# Mutations in a minibinder directed at a GCN5 family acetyltransferase

The binder covers a surface formed by the N-terminal strand of a GCN5 family acetyltransferase from Bacillota, together with an adjacent acidic hairpin and parts of the neighboring helices. All structures and binding effects described here are computed, and none has been measured.

Target sequence: MLYRLATPQDIPVLIELRKRQLIDEGSTPDTIIDNELNTFFERNFRDNSLVQWIVEEQDEIIATAGVIFYAFPPSYTNASGIKGYITNVYTHTSYRGQGLASALLDKLVSEAKKRHVPVLLLEASTMGKPVYQKYGFTEMDTWMIYRLNLSF

Starting binder, 71 residues: SLASITKDDKGNFFVDDAPNLDTQEQPRVLLRLLERHRKEKEYLAEVVTEGDKEFVVLYDKDGNELDKEEV

The predicted pose of the binder on its target:
Amino acid sequence: MLYRLATPQDIPVLIELRKRQLIDEGSTPDTIIDNELNTFFERNFRDNSLVQWIVEEQDEIIATAGVIFYAFPPSYTNASGIKGYITNVYTHTSYRGQGLASALLDKLVSEAKKRHVPVLLLEASTMGKPVYQKYGFTEMDTWMIYRLNLSF
Amino acid sequence: SLASITKDDKGNFFVDDAPNLDTQEQPRVLLRLLERHRKEKEYLAEVVTEGDKEFVVLYDKDGNELDKEEV
């Protein structure tokens, strides 16, 4: 298997993998989001806030994982205020259980270390949660959600 | 401006620096070349244009050419 960084030339495939991930996690694809995904990838590659790793095997991309670095207010434990948010994590069903997610996470952790970012956050799917716990992620109980019912 | 590649103990390849890999076909060609030359642990690679043709060229860690393939 070949592990490499994604580039802007990978955006069409990353859009398809993101949509596949969302569907596999239970989303109903009742709207077209391709332009929004394209704008997201273009902007975040251009400003170096997104680092996306991909795995190639047998002429296809079979796995991917990314991290977005974003600014949060500085604190006494994080003076820069920069955090990493792990997202766009997908492994083809035929390649699951082979340590691909762990190897991809190693690359994202290495990038966070290079950038002196002290914390990586994610929202785990039901299927992803055991993988992240085994890797060393712990649950946070301090996050709260308020859902706005926007009619637009 | 050579790409650097390492092979781990499980036989997986990692592109550690890739300033010149910029199309989806180039990484597929690179993987085929790497699969043919699994004796090395560290590799260099580049994309070379010869006339109107584009090649991925694979080297060992010392810069000796191991193989090449048209994209």
């Amino acid at each position: 298997m070949l592990y490499r960084l994604a580039t802007p030339q990978d955006i069409p495939v990353l859009i398809e993998l993101r949509k596949r991930q969302l569907i596999d996690e239970g989303s109903t694809p009742d709207t077209i989001i391709d332009n929004e995904l394209n704008t997201f990838f273009e902007r975040n590659f251009r400003d170096n806030s997104l680092v996306q790793w991909i795995v190639e095997e047998q002429d296809e991309i079979i796995a991917t994982a990314g991290v977005i670095f974003y600014a949060f207010p500085p604190s006494y434990t994080n003076a820069s205020g920069i955090k990493g948010y792990i997202t766009n994590v997908y492994t083809h069903t035929s390649y699951r259980g082979q340590g691909l997610a762990s190897a991809l996470l190693d690359k994202l952790v290495s990038e966070a270390k290079k950038r002196h970012v002290p914390v990586l956050l994610l929202e785990a799917s039901t299927m992803g949660k055991p993988v992240y716990q085994k890797y060393g992620f712990t649950e946070m109980d301090t996050w709260m959600i308020y859902r706005l019912n926007l009619s637009f | 401006s050579l790409a650097s590649i390492t092979k781990d103990d499980k036989g997986n390849f990692f592109v550690d620096d890739a300033p010149n890999l910029d199309t989806q076909e180039q990484p597929r060609v690179l993987l085929r070349l790497l699969e043919r030359h699994r004796k090395e642990k560290e590799y260099l690679a580049e994309v070379v244009t010869e006339g109107d043709k584009e090649f991925v060229v694979l080297y060992d860690k010392d810069g000796n050419e191991l193989d090449k393939e048209e994209v």

In the starting model, the binder's second strand pairs with the target's first, with backbone hydrogen bonds running from binder F13 to target M1 and Y3 and from binder V15 to target Y3. The binder's first helix lies alongside and reaches target L2, R4 and D59. Each variant is made from the best design so far and compared with it, and all mutations are in the binder.

## 1. P27D and L34V

Introducing P27D and L34V together makes predicted affinity fall sharply. Both positions lie in the binder's first helix, where P27 rests against target R4 and L34 only grazes target L2. The variant cannot be placed reliably on the target, so its contacts are unknown. An aspartate might seem a natural partner for arginine, but opposite charges need suitable geometry to repay the cost of shedding water. Valine is also less favorable in a helix than leucine. Either mutation could be responsible, and neither is kept.

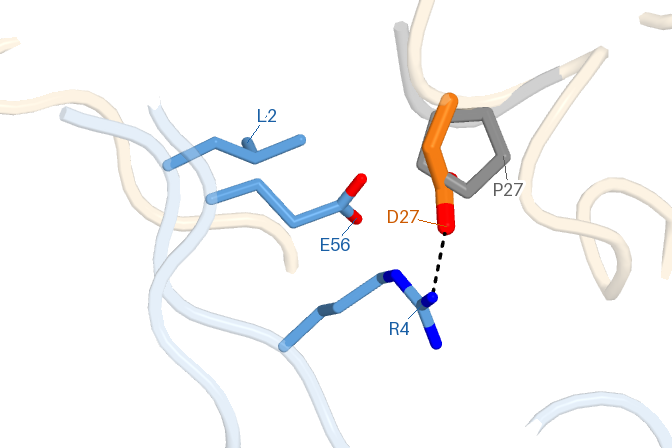
P27D is shown near target L2, R4 and E56, with the old side chain in gray, the new one in orange and target residues in blue. Each close-up shows one of several predicted models, with close polar atoms joined by dashes; the description keeps to bonds found in a majority of the models.

## 2. D17E

With D17E, predicted affinity is essentially unchanged. This binder loop residue makes no persistent contact with the target as either aspartate or glutamate. The mutation preserves the charge and adds one methylene group, which apparently brings no partner within reach. The starting design remains the best design so far.

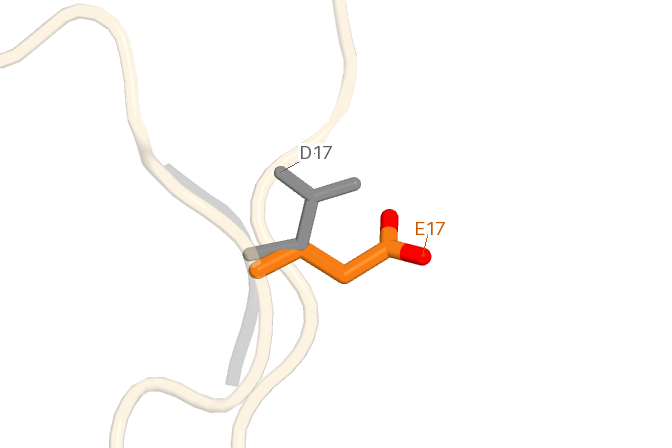
D17E is shown in its binder loop, with no target residue near enough to be drawn.

## 3. P27K

Predicted affinity falls steeply when P27K is made on its own. The binder's proline packs against target R4, whereas the lysine variant has no dependable binding pose. Placing a flexible, positively charged side chain beside an arginine plausibly trades compact packing for repulsion. The result shows that position 27 is sensitive even without a second mutation, and proline is retained.

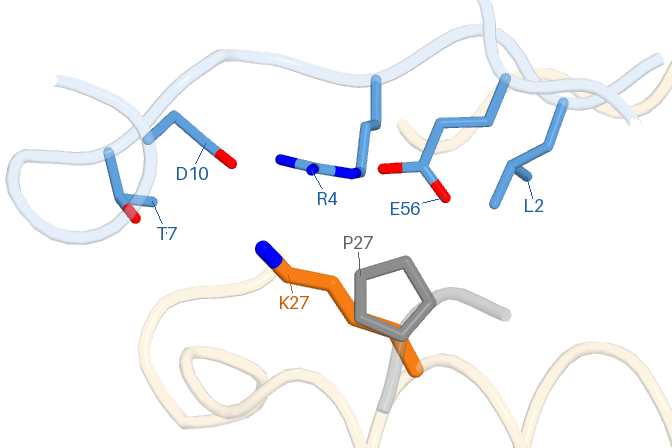
P27K is shown with target L2, R4, T7, D10 and E56.

## 4. L31Y

The helix mutation L31Y makes predicted affinity rise. Binder L31 packs only against target L2. Tyrosine preserves that contact, extends the packing to target M1 and E57, and forms hydrogen bonds with the M1 backbone and with E57. An aromatic ring tipped with a hydroxyl seems well suited to this boundary between nonpolar and acidic surface.

Elsewhere, binder N12 gains a hydrogen bond to the backbone of target M1, while binder R32 loses its salt bridge with target D59. L31Y is carried forward.

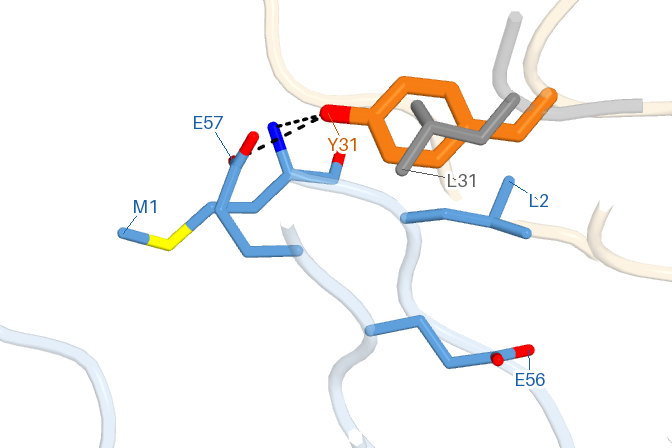
L31Y is shown beside target M1, L2, E56 and E57.

## 5. P27G

P27G produces a large fall in predicted affinity. Glycine removes the ring that lies against target R4, and the modelled complex no longer has a well-defined arrangement. Because glycine is uncharged, repulsion cannot account for every loss at this position. A need for a firm packing surface would fit the glycine, lysine and aspartate variants alike, although glycine may also loosen the helix. The mutation is discarded.

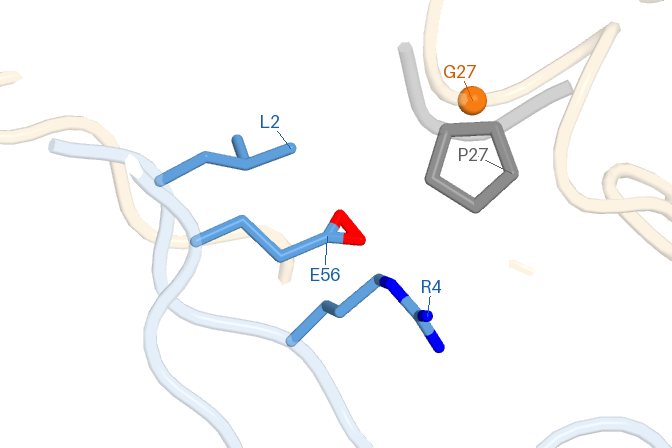
P27G is shown near target L2, R4 and E56.

## 6. F14Y

Predicted affinity holds about steady with F14Y. In the binder's pairing strand, F14 lies against target Y3 and K107, and tyrosine makes the same contacts. The shared ring probably does the work by covering the target's aromatic side chain and the aliphatic part of its lysine. The extra hydroxyl brings no evident benefit, so F14 stays.

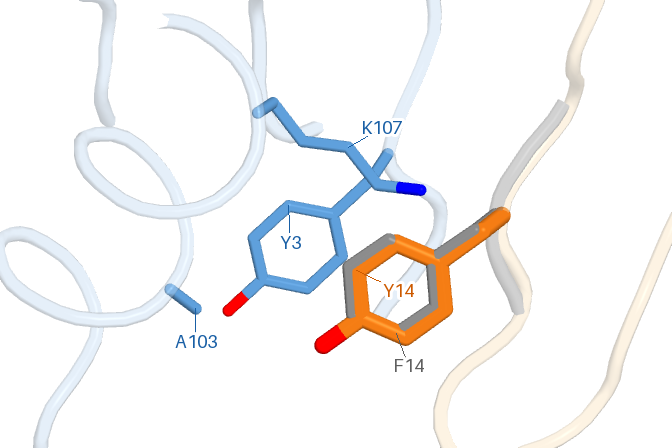
F14Y is shown with target Y3, A103 and K107.

## 7. Q24K

Q24K leaves predicted affinity much as it was. Glutamine at this position in the binder's first helix only brushes target Q9, D10 and V13, and lysine makes no lasting contact. Although target D10 offers a negative charge nearby, no stable salt bridge appears, perhaps because an exposed lysine is equally well accommodated by water. Q24 is retained.

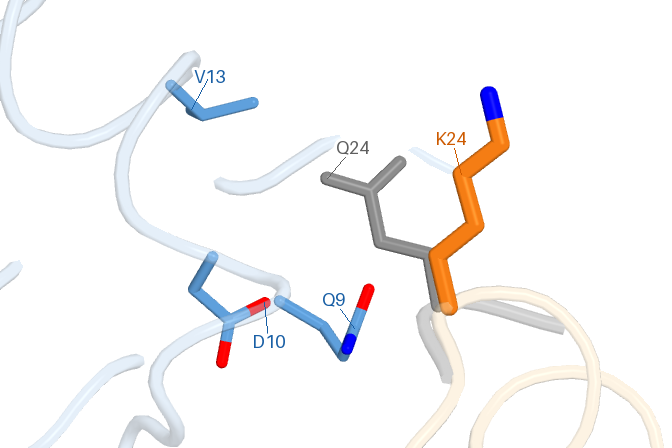
Q24K is shown near target Q9, D10 and V13.

## 8. F14G

A steep fall in predicted affinity follows F14G. The mutation deletes the binder ring that covers target Y3 and K107, and the variant has no reliable placement on the target. Glycine also has a low propensity for strands, so it may disturb the backbone pairing made by binder F13 and V15 on either side. Lost packing and added flexibility cannot be separated here, and the mutation is not kept.

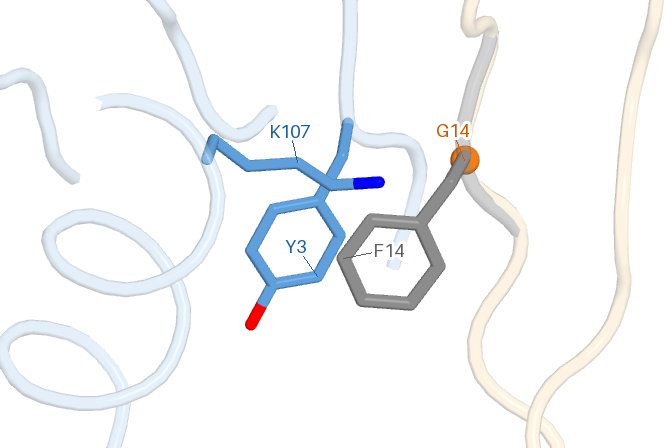
F14G is shown beside target Y3 and K107.

## 9. V15F and D22S

When V15F is combined with D22S, predicted affinity falls by a wide margin. Binder V15 sits in the pairing strand, where it contacts target L2 and R4 and hydrogen bonds through its backbone to target Y3. Binder D22, in a loop, makes only glancing contact with target T7 and Q9.

No trustworthy pose emerges for the variant. Phenylalanine may be too bulky for the space that valine occupies and could push the strands apart, but an effect of the serine cannot be excluded. Both mutations are dropped.

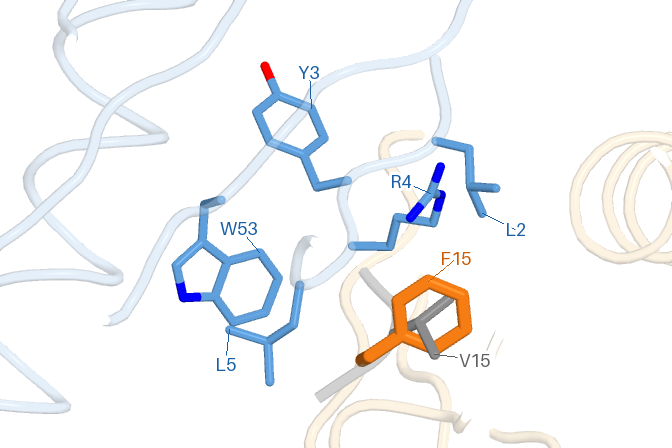
V15F is shown with the variant superimposed on the earlier design's pose, among target L2, Y3, R4, L5 and W53.

## 10. F14Q

Predicted affinity falls with F14Q. Glutamine still packs against target Y3, but it forms a hydrogen bond with target K107 in place of the ring's packing. The salt bridge between binder D16 and target K107 is also lost. The new polar contact apparently does not make up for these losses.

Taken together, the substitutions at position 14 suggest a preference for an aromatic surface: tyrosine matches phenylalanine, glutamine does worse and glycine does far worse. F14 is retained.

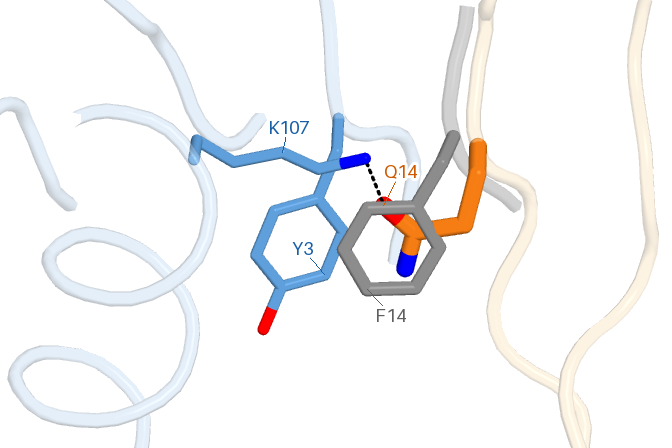
F14Q is shown with target Y3 and K107.

## 11. N12D and K39E

The pair N12D and K39E gives a rise in predicted affinity. In the binder's pairing strand, aspartate keeps asparagine's hydrogen bond to the backbone of target M1 and its contact with target Y3, and it adds packing against M1. Binder position 39, in a loop, has no regular contact with the target before or after. Farther away, binder Q24 gains a hydrogen bond to target D10.

A carboxylate may suit the neighborhood of the target's positively charged amino terminus. However, K39E could act indirectly through the binder's charge or fold, so the gain belongs to the pair. Both are carried forward with L31Y.

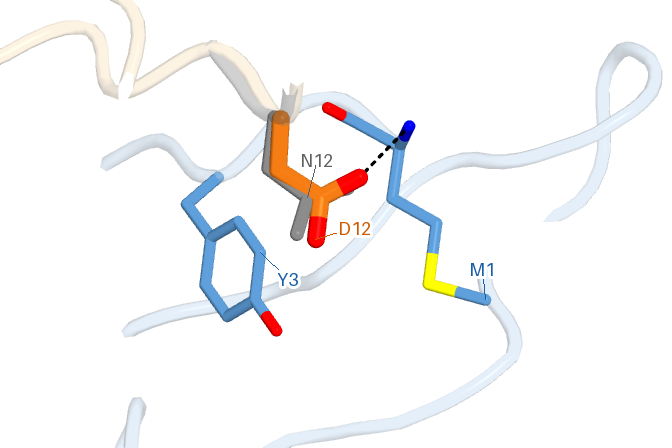
N12D is shown next to target M1 and Y3.

## 12. R28P

With R28P, predicted affinity falls drastically. In the best design so far, binder R28 forms a salt bridge with target E56, donates a hydrogen bond to the backbone of target D59 and packs against that residue. The proline variant yields no credible pose. Proline has neither the charge nor the reach to engage the acidic hairpin in this way, and a second proline directly after P27 may distort the helix. R28 stays.

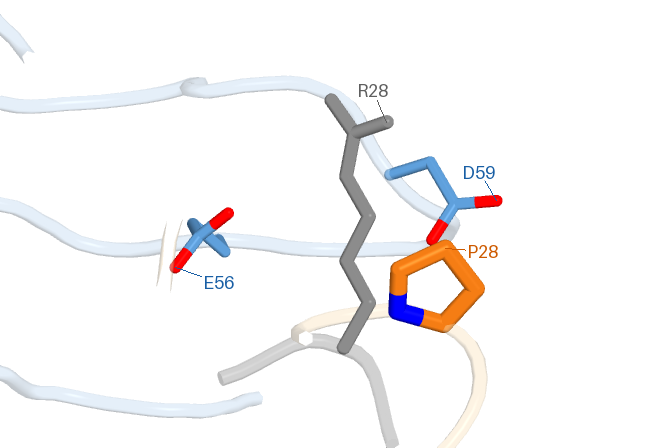
R28P is shown near target E56 and D59.

## 13. D17E

Made again in the updated binder, D17E has no appreciable effect on predicted affinity. As before, neither acidic side chain at this loop position engages the target consistently. The mutations accumulated in between have apparently not changed its role, and aspartate is kept.

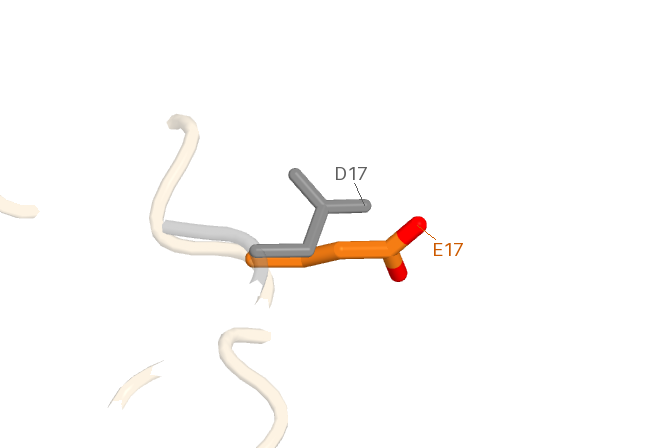
D17E is shown in the updated binder, with no target residue close enough to appear.

## 14. T23S

Predicted affinity stays roughly level with T23S. Both threonine and serine at this binder loop position make only marginal contact with target Q9. The mutation keeps the hydroxyl and removes a methyl group that seems to contribute little at the rim of the interface. It is not carried forward.

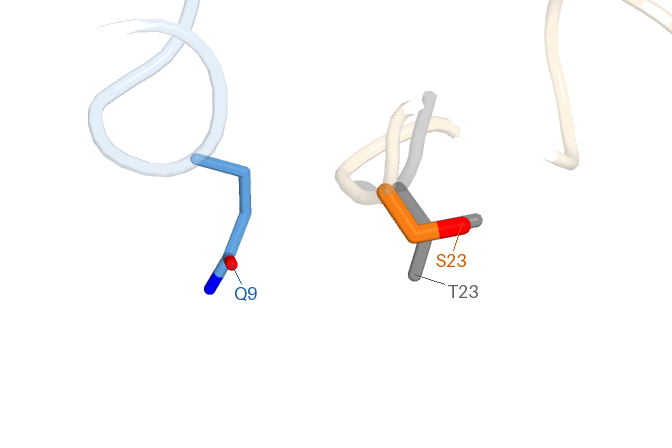
T23S is shown beside target Q9.

## 15. P27Y

P27Y produces a large rise in predicted affinity. Like proline, tyrosine at this helix position packs against target R4. Elsewhere, binder D22 gains a backbone hydrogen bond to target T7, and binder R28 loses its salt bridge with target E56, which suggests a small shift in how the binder sits.

The contacts alone do not explain the size of the gain. Aromatic rings can lie against arginine and interact favorably with its positive charge, so tyrosine may offer a broader packing surface than proline, one that glycine, lysine and aspartate lack. The earlier losses therefore mark a sensitive position, without implying that proline is its best occupant. P27Y is carried forward.

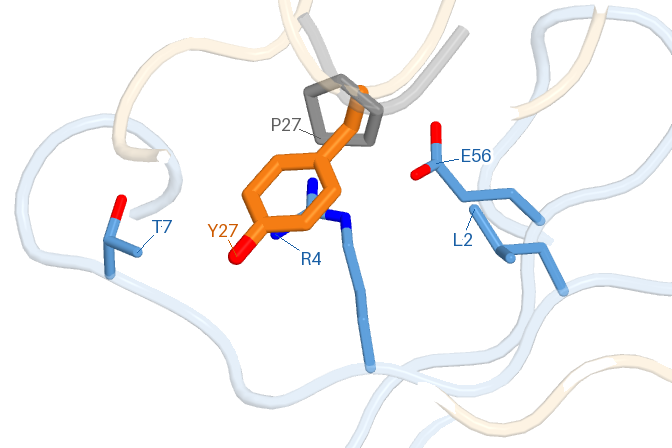
P27Y is shown with target L2, R4, T7 and E56.

## 16. N20I

Predicted affinity falls on introducing N20I. Neither asparagine nor isoleucine at this binder loop position maintains contact with the target, so the interface offers no direct explanation. Asparagine tolerates backbone conformations that are difficult for a beta-branched residue, and the loop may depend on one of them. N20 is retained.

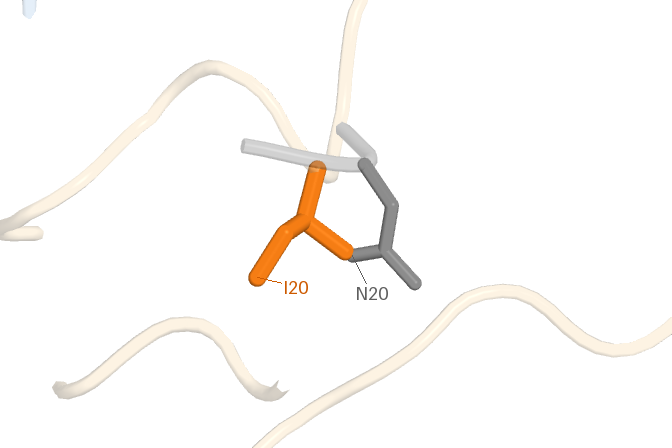
N20I is shown in its binder loop, with no target residue near enough to be drawn.

## The final design and what the target favors

The best design overall is variant 15, which carries N12D, P27Y, L31Y and K39E. Its predicted affinity is far above that of the starting binder, and its interface is modelled with confidence.

Final binder: SLASITKDDKGDFFVDDAPNLDTQEQYRVLYRLLERHREEKEYLAEVVTEGDKEFVVLYDKDGNELDKEEV

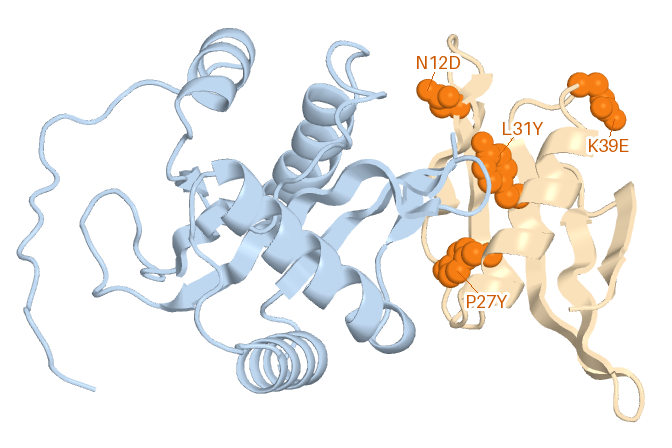
The final complex is shown with the target in pale blue, the binder in pale orange and the side chains that differ from the start as orange spheres.

The predictions favor a binder that pairs a strand with the target's N-terminal strand and surrounds that pairing with aromatic side chains. Binder F13 and V15 supply the backbone hydrogen bonds and cover target L2, while position 14 calls for phenylalanine or tyrosine against target Y3 and K107. On the helix, tyrosine is preferred at position 27 against target R4, and at position 31, where it combines packing with hydrogen bonds to target M1 and E57. Arginine at position 28, beside target D59, is strongly favored over proline, although its salt bridge with target E56 appears dispensable.

Polar contacts complete the modelled interface, linking binder D12 to target M1, D16 to K107, D22 to T7 and Q24 to D10. The benefit of binder D12 is established only in combination with E39, and the mutations tried at positions 17, 23 and 24 make little difference.

The predictions disfavor glycine or glutamine at binder position 14, glycine or lysine at 27, proline at 28 and isoleucine at 20. They also argue against the pairs P27D with L34V and V15F with D22S, whose individual contributions remain unresolved.